A nanobody against Chitinophaga solisilvae poly(3-hydroxyalkanoate) depolymerase

The starting design was a 121-residue nanobody set against a face of helices and an adjoining loop on poly(3-hydroxyalkanoate) depolymerase from Chitinophaga solisilvae, whose sequence here may cover just one domain. All structures were modeled, so every effect on binding is a prediction and not a measurement.

Target sequence: MKSEIIHLITQILIEIIPDLADADIDPNESFVKLGANSVDRGELIALTIERLDLNIFPTELASAQTVNELADLIEEKG

Starting nanobody: QVQLVESGGGLVQAGGSLRLSCAASGFTSEFWTMYWYRQAPGKEREWVAAISTSFGSTRYADSVKGRFTISRDNAKNTVYLQMNSLKPEDTAVYYCNVNILTPSNRQRSYWGQGTQVTVSA

Here is the predicted structure of the unmutated complex.
């Protein structure tokens, strides 16, 4: 389950930031270092909630700084 | 070790159809997403369609929605792009790209060499 969530988050991030399509993405790398600004991170969270059909508020995920942390929060709260 | 082989490109008249294939080998991950991208001469590479192993799982760029269909054959690790109602604007080199999840949860990206699609008026 977590690995599948990590994969989804990473694919959404690539859709938001197309330059990452050529990258080897470490799930522990910070979103900021991957090139995601605050708008990108908000979009990532919103699309992740939508595609997983989660019943949680985006603010519940706002503390995540990495793909791995976001996946952890999703498993905890979803 | 990971290999992607595209096929199915060619010359077709506007309004016609082509089916592209991307055969992938050399990985065993349960979790992967295959993309089709395209690049016309003098333009930036653009995303066209995606299919993922999970989460309900096809997506299309607005410019091709309703005309192109992405599908997969799970038994063969092969992905298809059915392109209908082709327009001259669809002329490009089409690339397949796979993003796989490794056992350590890293994403790895691999690209094919591309197949030319030319749509004549």
């Amino acid at each position: 389950m977590k690995s599948e969530i990590i994969h989804l988050i990473t694919q959404i991030l690539i859709e938001i930031i197309p330059d990452l399509a050529d990258a080897d993405i470490d799930p522990n790398e910070s979103f900021v270092k991957l090139g995601a600004n605050s708008v990108d991170r908000g979009e990532l969270i919103a699309l992740t909630i939508e595609r997983l059909d989660l019943n949680i508020f985006p603010t519940e995920l706002a503390s995540a700084q990495t793909v791995n942390e976001l996946a952890d929060l999703i498993e905890e709260k979803g | 070790q990971v290999q992607l082989v595209e096929s199915g490109g060619g010359l077709v008249q506007a309004g016609g159809s082509l089916r592209l294939s991307c055969a992938a080998s050399g990985f065993t991950s349960e979790f992967w997403t295959m993309y089709w991208y395209r690049q016309a001469p003098g333009k930036e590479r653009e995303w066209v369609a995606a299919i993922s192993t999970s989460f309900g799982s096809t997506r299309y760029a607005d410019s091709v929605k309703g005309r192109f269909t992405i599908s997969r054959d799970n038994a063969k690790n092969t992905v298809y792009l059915q392109m209908n109602s082709l327009k001259p604007e669809d002329t490009a080199v089409y690339y397949c790209n796979v993003n796989i999840l490794t056992p350590s949860n890293r994403q790895r990206s691999y690209w094919g060499q591309g197949t030319q699609v030319t749509v004549s008026a």

Numbering is sequential along each chain, with no antibody scheme, and residues belong to the binder unless marked as the target's. In CDR1, F31 lay against target S3, E4 and H7, while T33 and Y35 hydrogen-bonded to target H7 and Q11, respectively. In CDR2, F55 covered target E4, L8 and L52, and R59 formed a salt bridge with target E15. CDR3 followed the acidic loop, with R106 and R108 meeting its aspartates and Q107 pairing backbone to backbone with target I25. Framework R45 and W111 held target D22.

1. The first round, F31D/F55I, was predicted to bind worse than the starting design, which remained the baseline. The variant could not be placed reliably. It gave up two aromatic rings that had rested on target E4 and put a carboxylate near that acid, so lost packing and repulsion were both plausible causes.

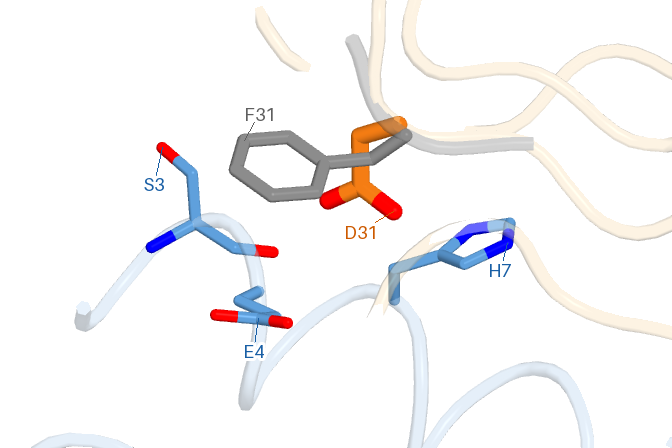
F31D overlaid on the earlier pose near target S3, E4 and H7, with the old side chain gray, the new one orange and target residues blue. In every panel, a dashed line is a polar contact in that particular model; some don't hold up in repeat predictions, and the text doesn't count them.

2. R106P was strongly disfavored by the calculation. The arginine had formed salt bridges with target D24 and D26, and no dependable pose emerged without it. Proline removed the positive charge and may also have constrained the CDR3 backbone.

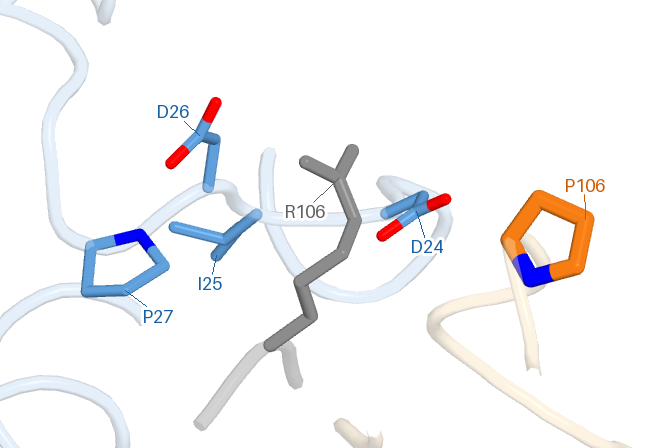
R106P overlaid on the earlier pose beside target D24, I25, D26 and P27.

3. With N99V/N105V, predicted binding was far worse. N105 had hydrogen-bonded to target S3 and rested on target I6, whereas N99 had only grazed the surface. A valine side chain cannot make that bond, but the pose was uncertain and neither edit could be singled out.

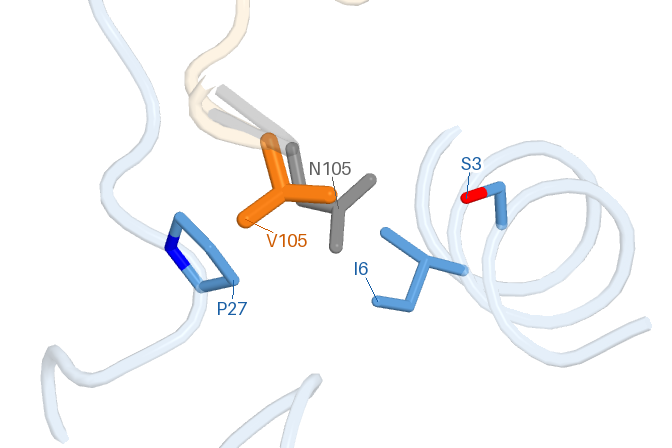
N105V with target S3, I6 and P27.

4. The calculation strongly favored N99H/Q107V, which became the baseline. Where asparagine had hardly reached, H99 packed against target I14 and A21 and hydrogen-bonded to the latter's backbone. V107 gave up glutamine's bond to target Q11 and its packing on target I25, but kept the contact with target T10 and the backbone pairing. Elsewhere, T33 and S52 gained bonds to target Q11 as Y35 lost its own, and S54 gained one to target H7 as the T33 backbone lost one. Better filling of the nonpolar patch may have helped, though the credit belonged to the pair.

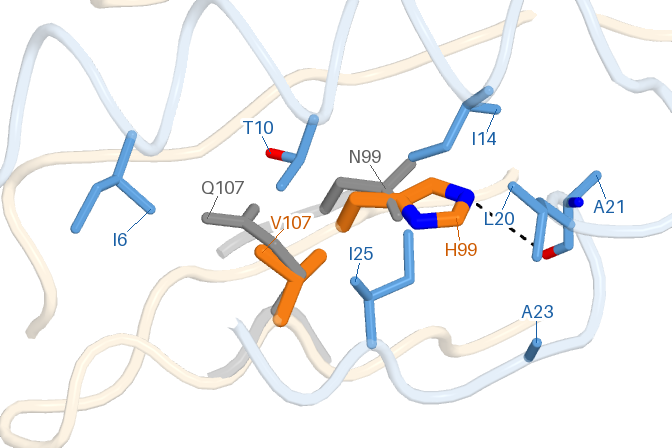
N99H/Q107V among target T10, I14, A21 and I25.

5. R108L was predicted to bind better and was carried forward. Leucine still lay against target D24 but lacked arginine's salt bridge to it. Exposed ion pairs often repay little of their desolvation cost, which could explain why this one was dispensable, although no new contact accounted for the gain.

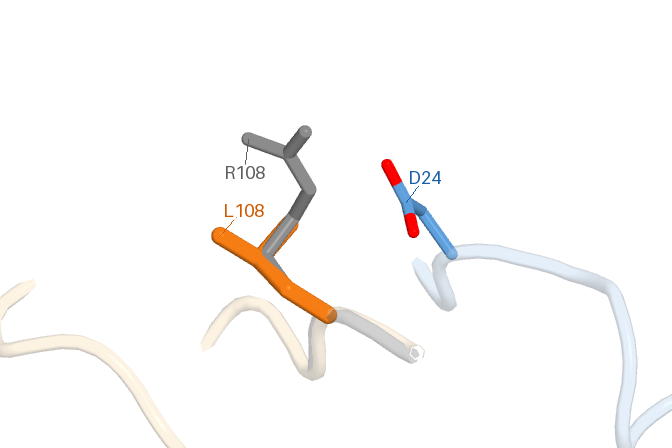
R108L beside target D24.

6. S57K/H99F came out strongly disfavored, and the variant had no trustworthy placement. S57 had hydrogen-bonded to target Q11, and H99 to the backbone of target A21. Phenylalanine lacks histidine's ring nitrogens, and lysine is much longer than serine, so either could have spoiled the fit.

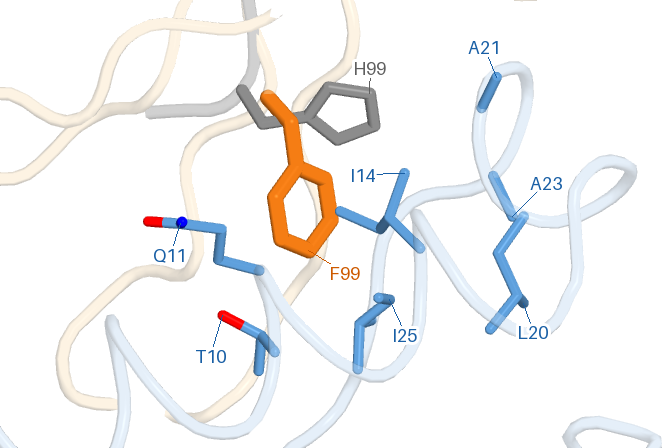
H99F overlaid on the earlier pose near target Q11, I14, L20 and A21.

7. S57T/L101Q left predicted binding about the same, and the baseline was retained. T57 only brushed target Q11, losing serine's hydrogen bond. Q101 traded leucine's packing on target S3 for packing on target H7 and bonds to the target backbone at S3 and H7. The loss and gain may have offset each other.

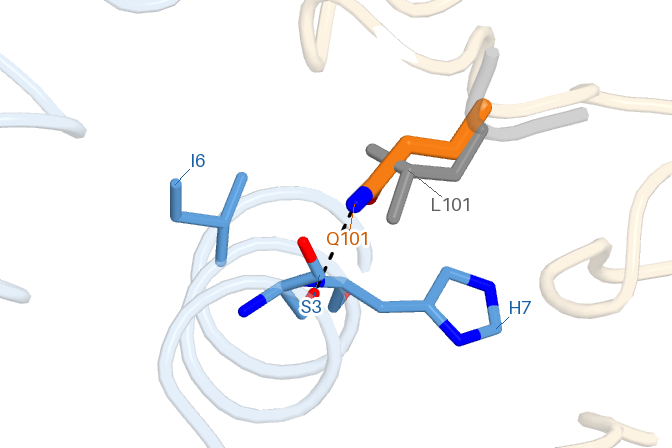
L101Q with target S3, I6 and H7.

8. T53L was predicted to bind far worse. Threonine had made only glancing contact with target H7, and the variant's pose was unresolved, so contacts did not explain the drop. The larger side chain may have disturbed the shape of CDR2.

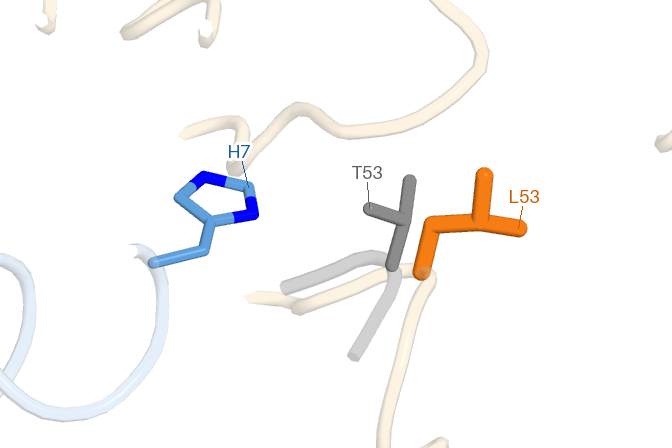
T53L near target H7.

9. The calculation strongly disfavored F31K/R59E and found no reliable pose. F31 had covered target S3, E4 and H7, while R59 had paired with target E15 despite the like charge of nearby target R51. Glutamate might have suited that arginine but would have faced an acid too. Losing the ring at position 31 could also have been responsible.

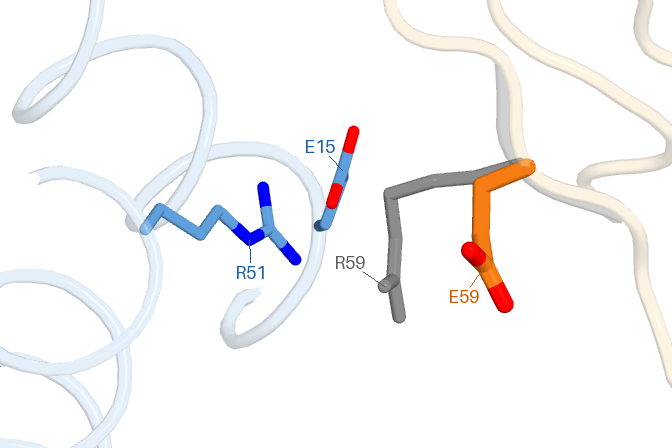
R59E overlaid on the earlier pose with target E15 and R51.

10. For S54A, the prediction was far worse binding. Alanine kept the packing on target H7 but lost serine's hydrogen bond to it and the contact with target E4. The hydroxyl appeared to matter in this particular background.

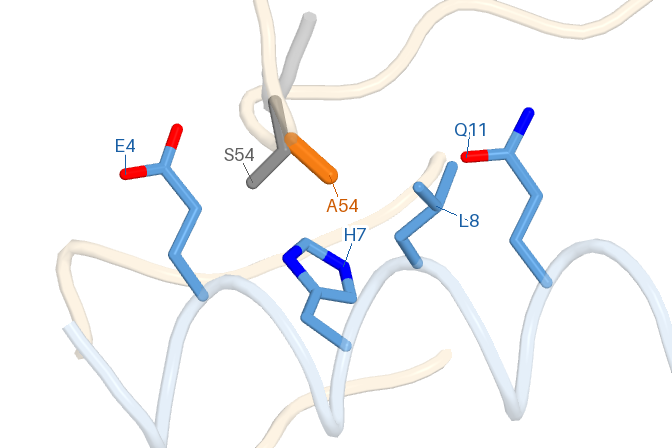
S54A with target E4, H7, L8 and Q11.

11. S29A/S54A was favored, and both edits entered the baseline. A54 again touched only target H7, and position 29 had no lasting target contact before or after. The T33 backbone regained its bond to target H7, Y35 regained its bond to target Q11, and F55 reached target I5. The bonds from S52 to target Q11 and from H99 to target A21 disappeared. Comparison with round 10 pointed to S29A as the difference, perhaps acting through the shape of CDR1, though it was never tried alone.

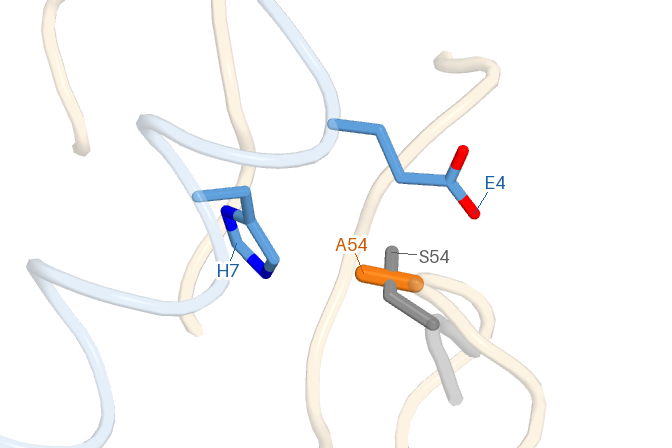
S54A beside target E4 and H7.

12. L101N/V107L was predicted to bind worse. N101 hydrogen-bonded to target H7 but lost leucine's contact with target S3, while L107 added packing on target I25. N105 picked up packing on target S3, and H99 gained a bond to target Q11 but came off target A21. That last shift could reflect crowding by the larger L107, but the added contacts left the decline largely unexplained.

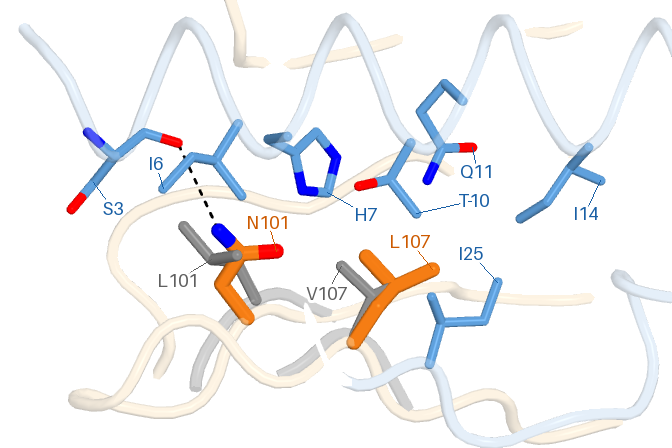
L101N/V107L among target S3, H7, T10, Q11 and I25.

13. R59P was strongly disfavored. Proline made no persistent target contact, forfeiting the salt bridge with target E15 and the packing on target R51. A54 also slipped off target H7 and F55 off target I5, suggesting that the disturbance spread through CDR2.

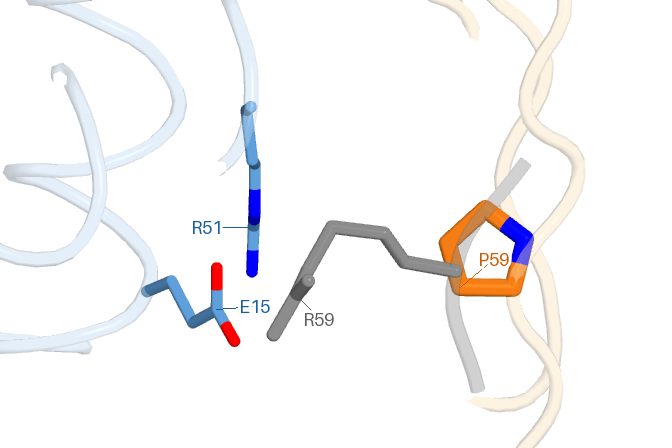
R59P with target E15 and R51.

14. Y35A/T53I gave far worse predicted binding and no credible pose. Y35 had hydrogen-bonded to target Q11 and E15 and rested on the latter, roles that a methyl group could hardly fill. Added bulk at position 53 was also a suspect, given round 8.

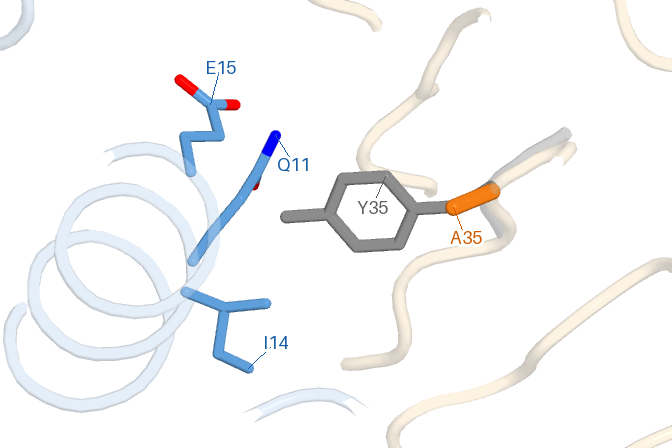
Y35A with target Q11, I14 and E15.

15. H99N/R106K was strongly disfavored by the calculation, which could not settle on a placement. Returning to asparagine probably reduced the packing that H99 had supplied on target Q11, I14 and A21. Lysine kept the charge of R106 but may not have reproduced its fit against target D26.

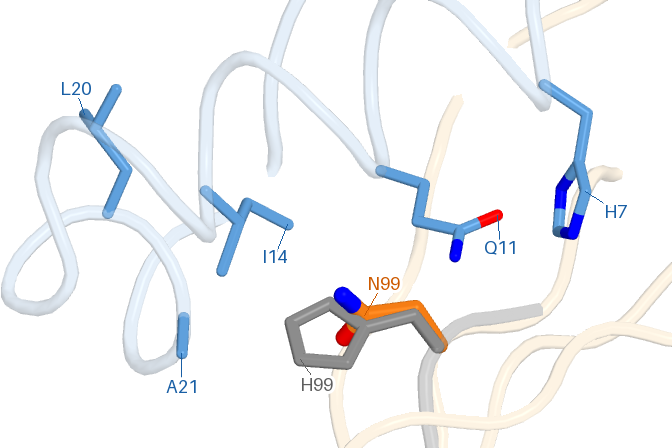
H99N among target H7, Q11, I14, L20 and A21.

16. L101F was predicted to bind far worse. Leucine had rested on target S3 and H7, whereas the ring lay on target H7 and T10, and H99 lost its packing on target Q11. The aromatic side chain may have been too bulky to sit where leucine had.

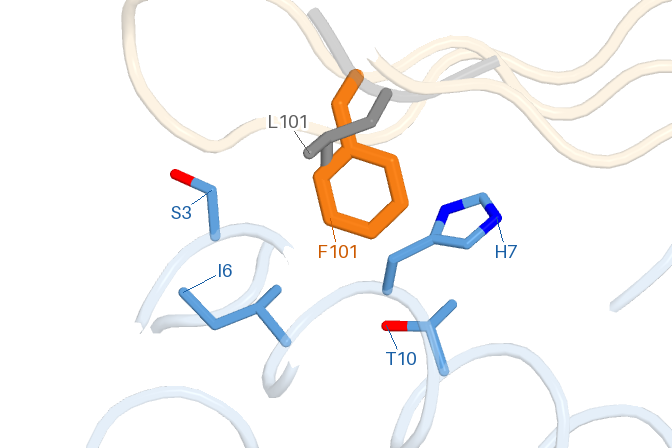
L101F with target S3, I6, H7 and T10.

17. The calculation strongly disfavored T53L/S57D, leaving the pose undetermined. T53 had scarcely met target E4 and S57 no longer had a stable contact, so lost interactions explained little. T53L alone had been strongly disfavored earlier, and the effect of the aspartate remained unknown.

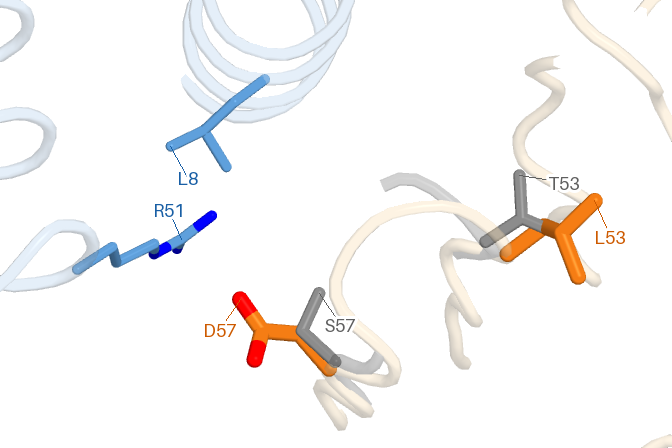
T53L/S57D near target L8 and R51.

The best design was the round 11 baseline, carrying S29A/S54A/N99H/Q107V/R108L. It was predicted to bind far better than the start, with a confidently modeled interface.

Final nanobody: QVQLVESGGGLVQAGGSLRLSCAASGFTAEFWTMYWYRQAPGKEREWVAAISTAFGSTRYADSVKGRFTISRDNAKNTVYLQMNSLKPEDTAVYYCNVHILTPSNRVLSYWGQGTQVTVSA

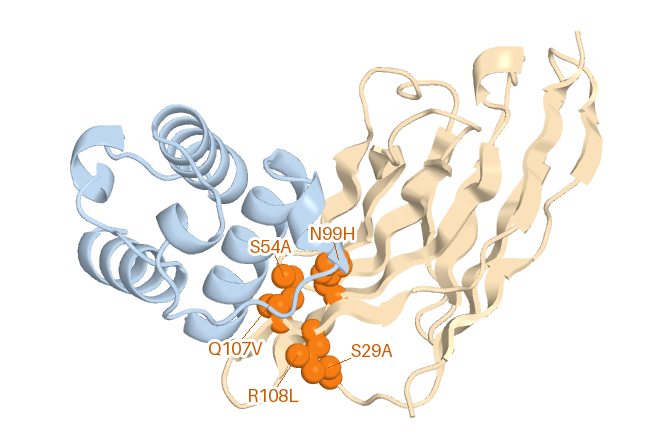
The whole final complex, with the target pale blue, the binder pale orange and side chains that differ from the start shown as orange spheres.

Along the target's first helix, the predictions favored a binder with aromatic F31 and F55, a medium-sized side chain such as L101, and hydrogen bonds from T33 and Y35 to target H7, Q11 and E15. They favored histidine at 99 over target I14 and A21, together with a compact valine at 107 whose backbone paired with target I25. Arginines at 45, 59 and 106 met target D22, E15 and D26, respectively, although position 45 was never varied. Not every acid called for a positive partner, since leucine was preferred at 108 beside target D24. Alanine at 54 was favored only alongside alanine at 29. The changes to avoid, by these predictions, were proline at 59 or 106, leucine at 53 and phenylalanine at 101. Paired edits also argued, less directly, against removing the rings at 31, 35 and 55 or replacing H99.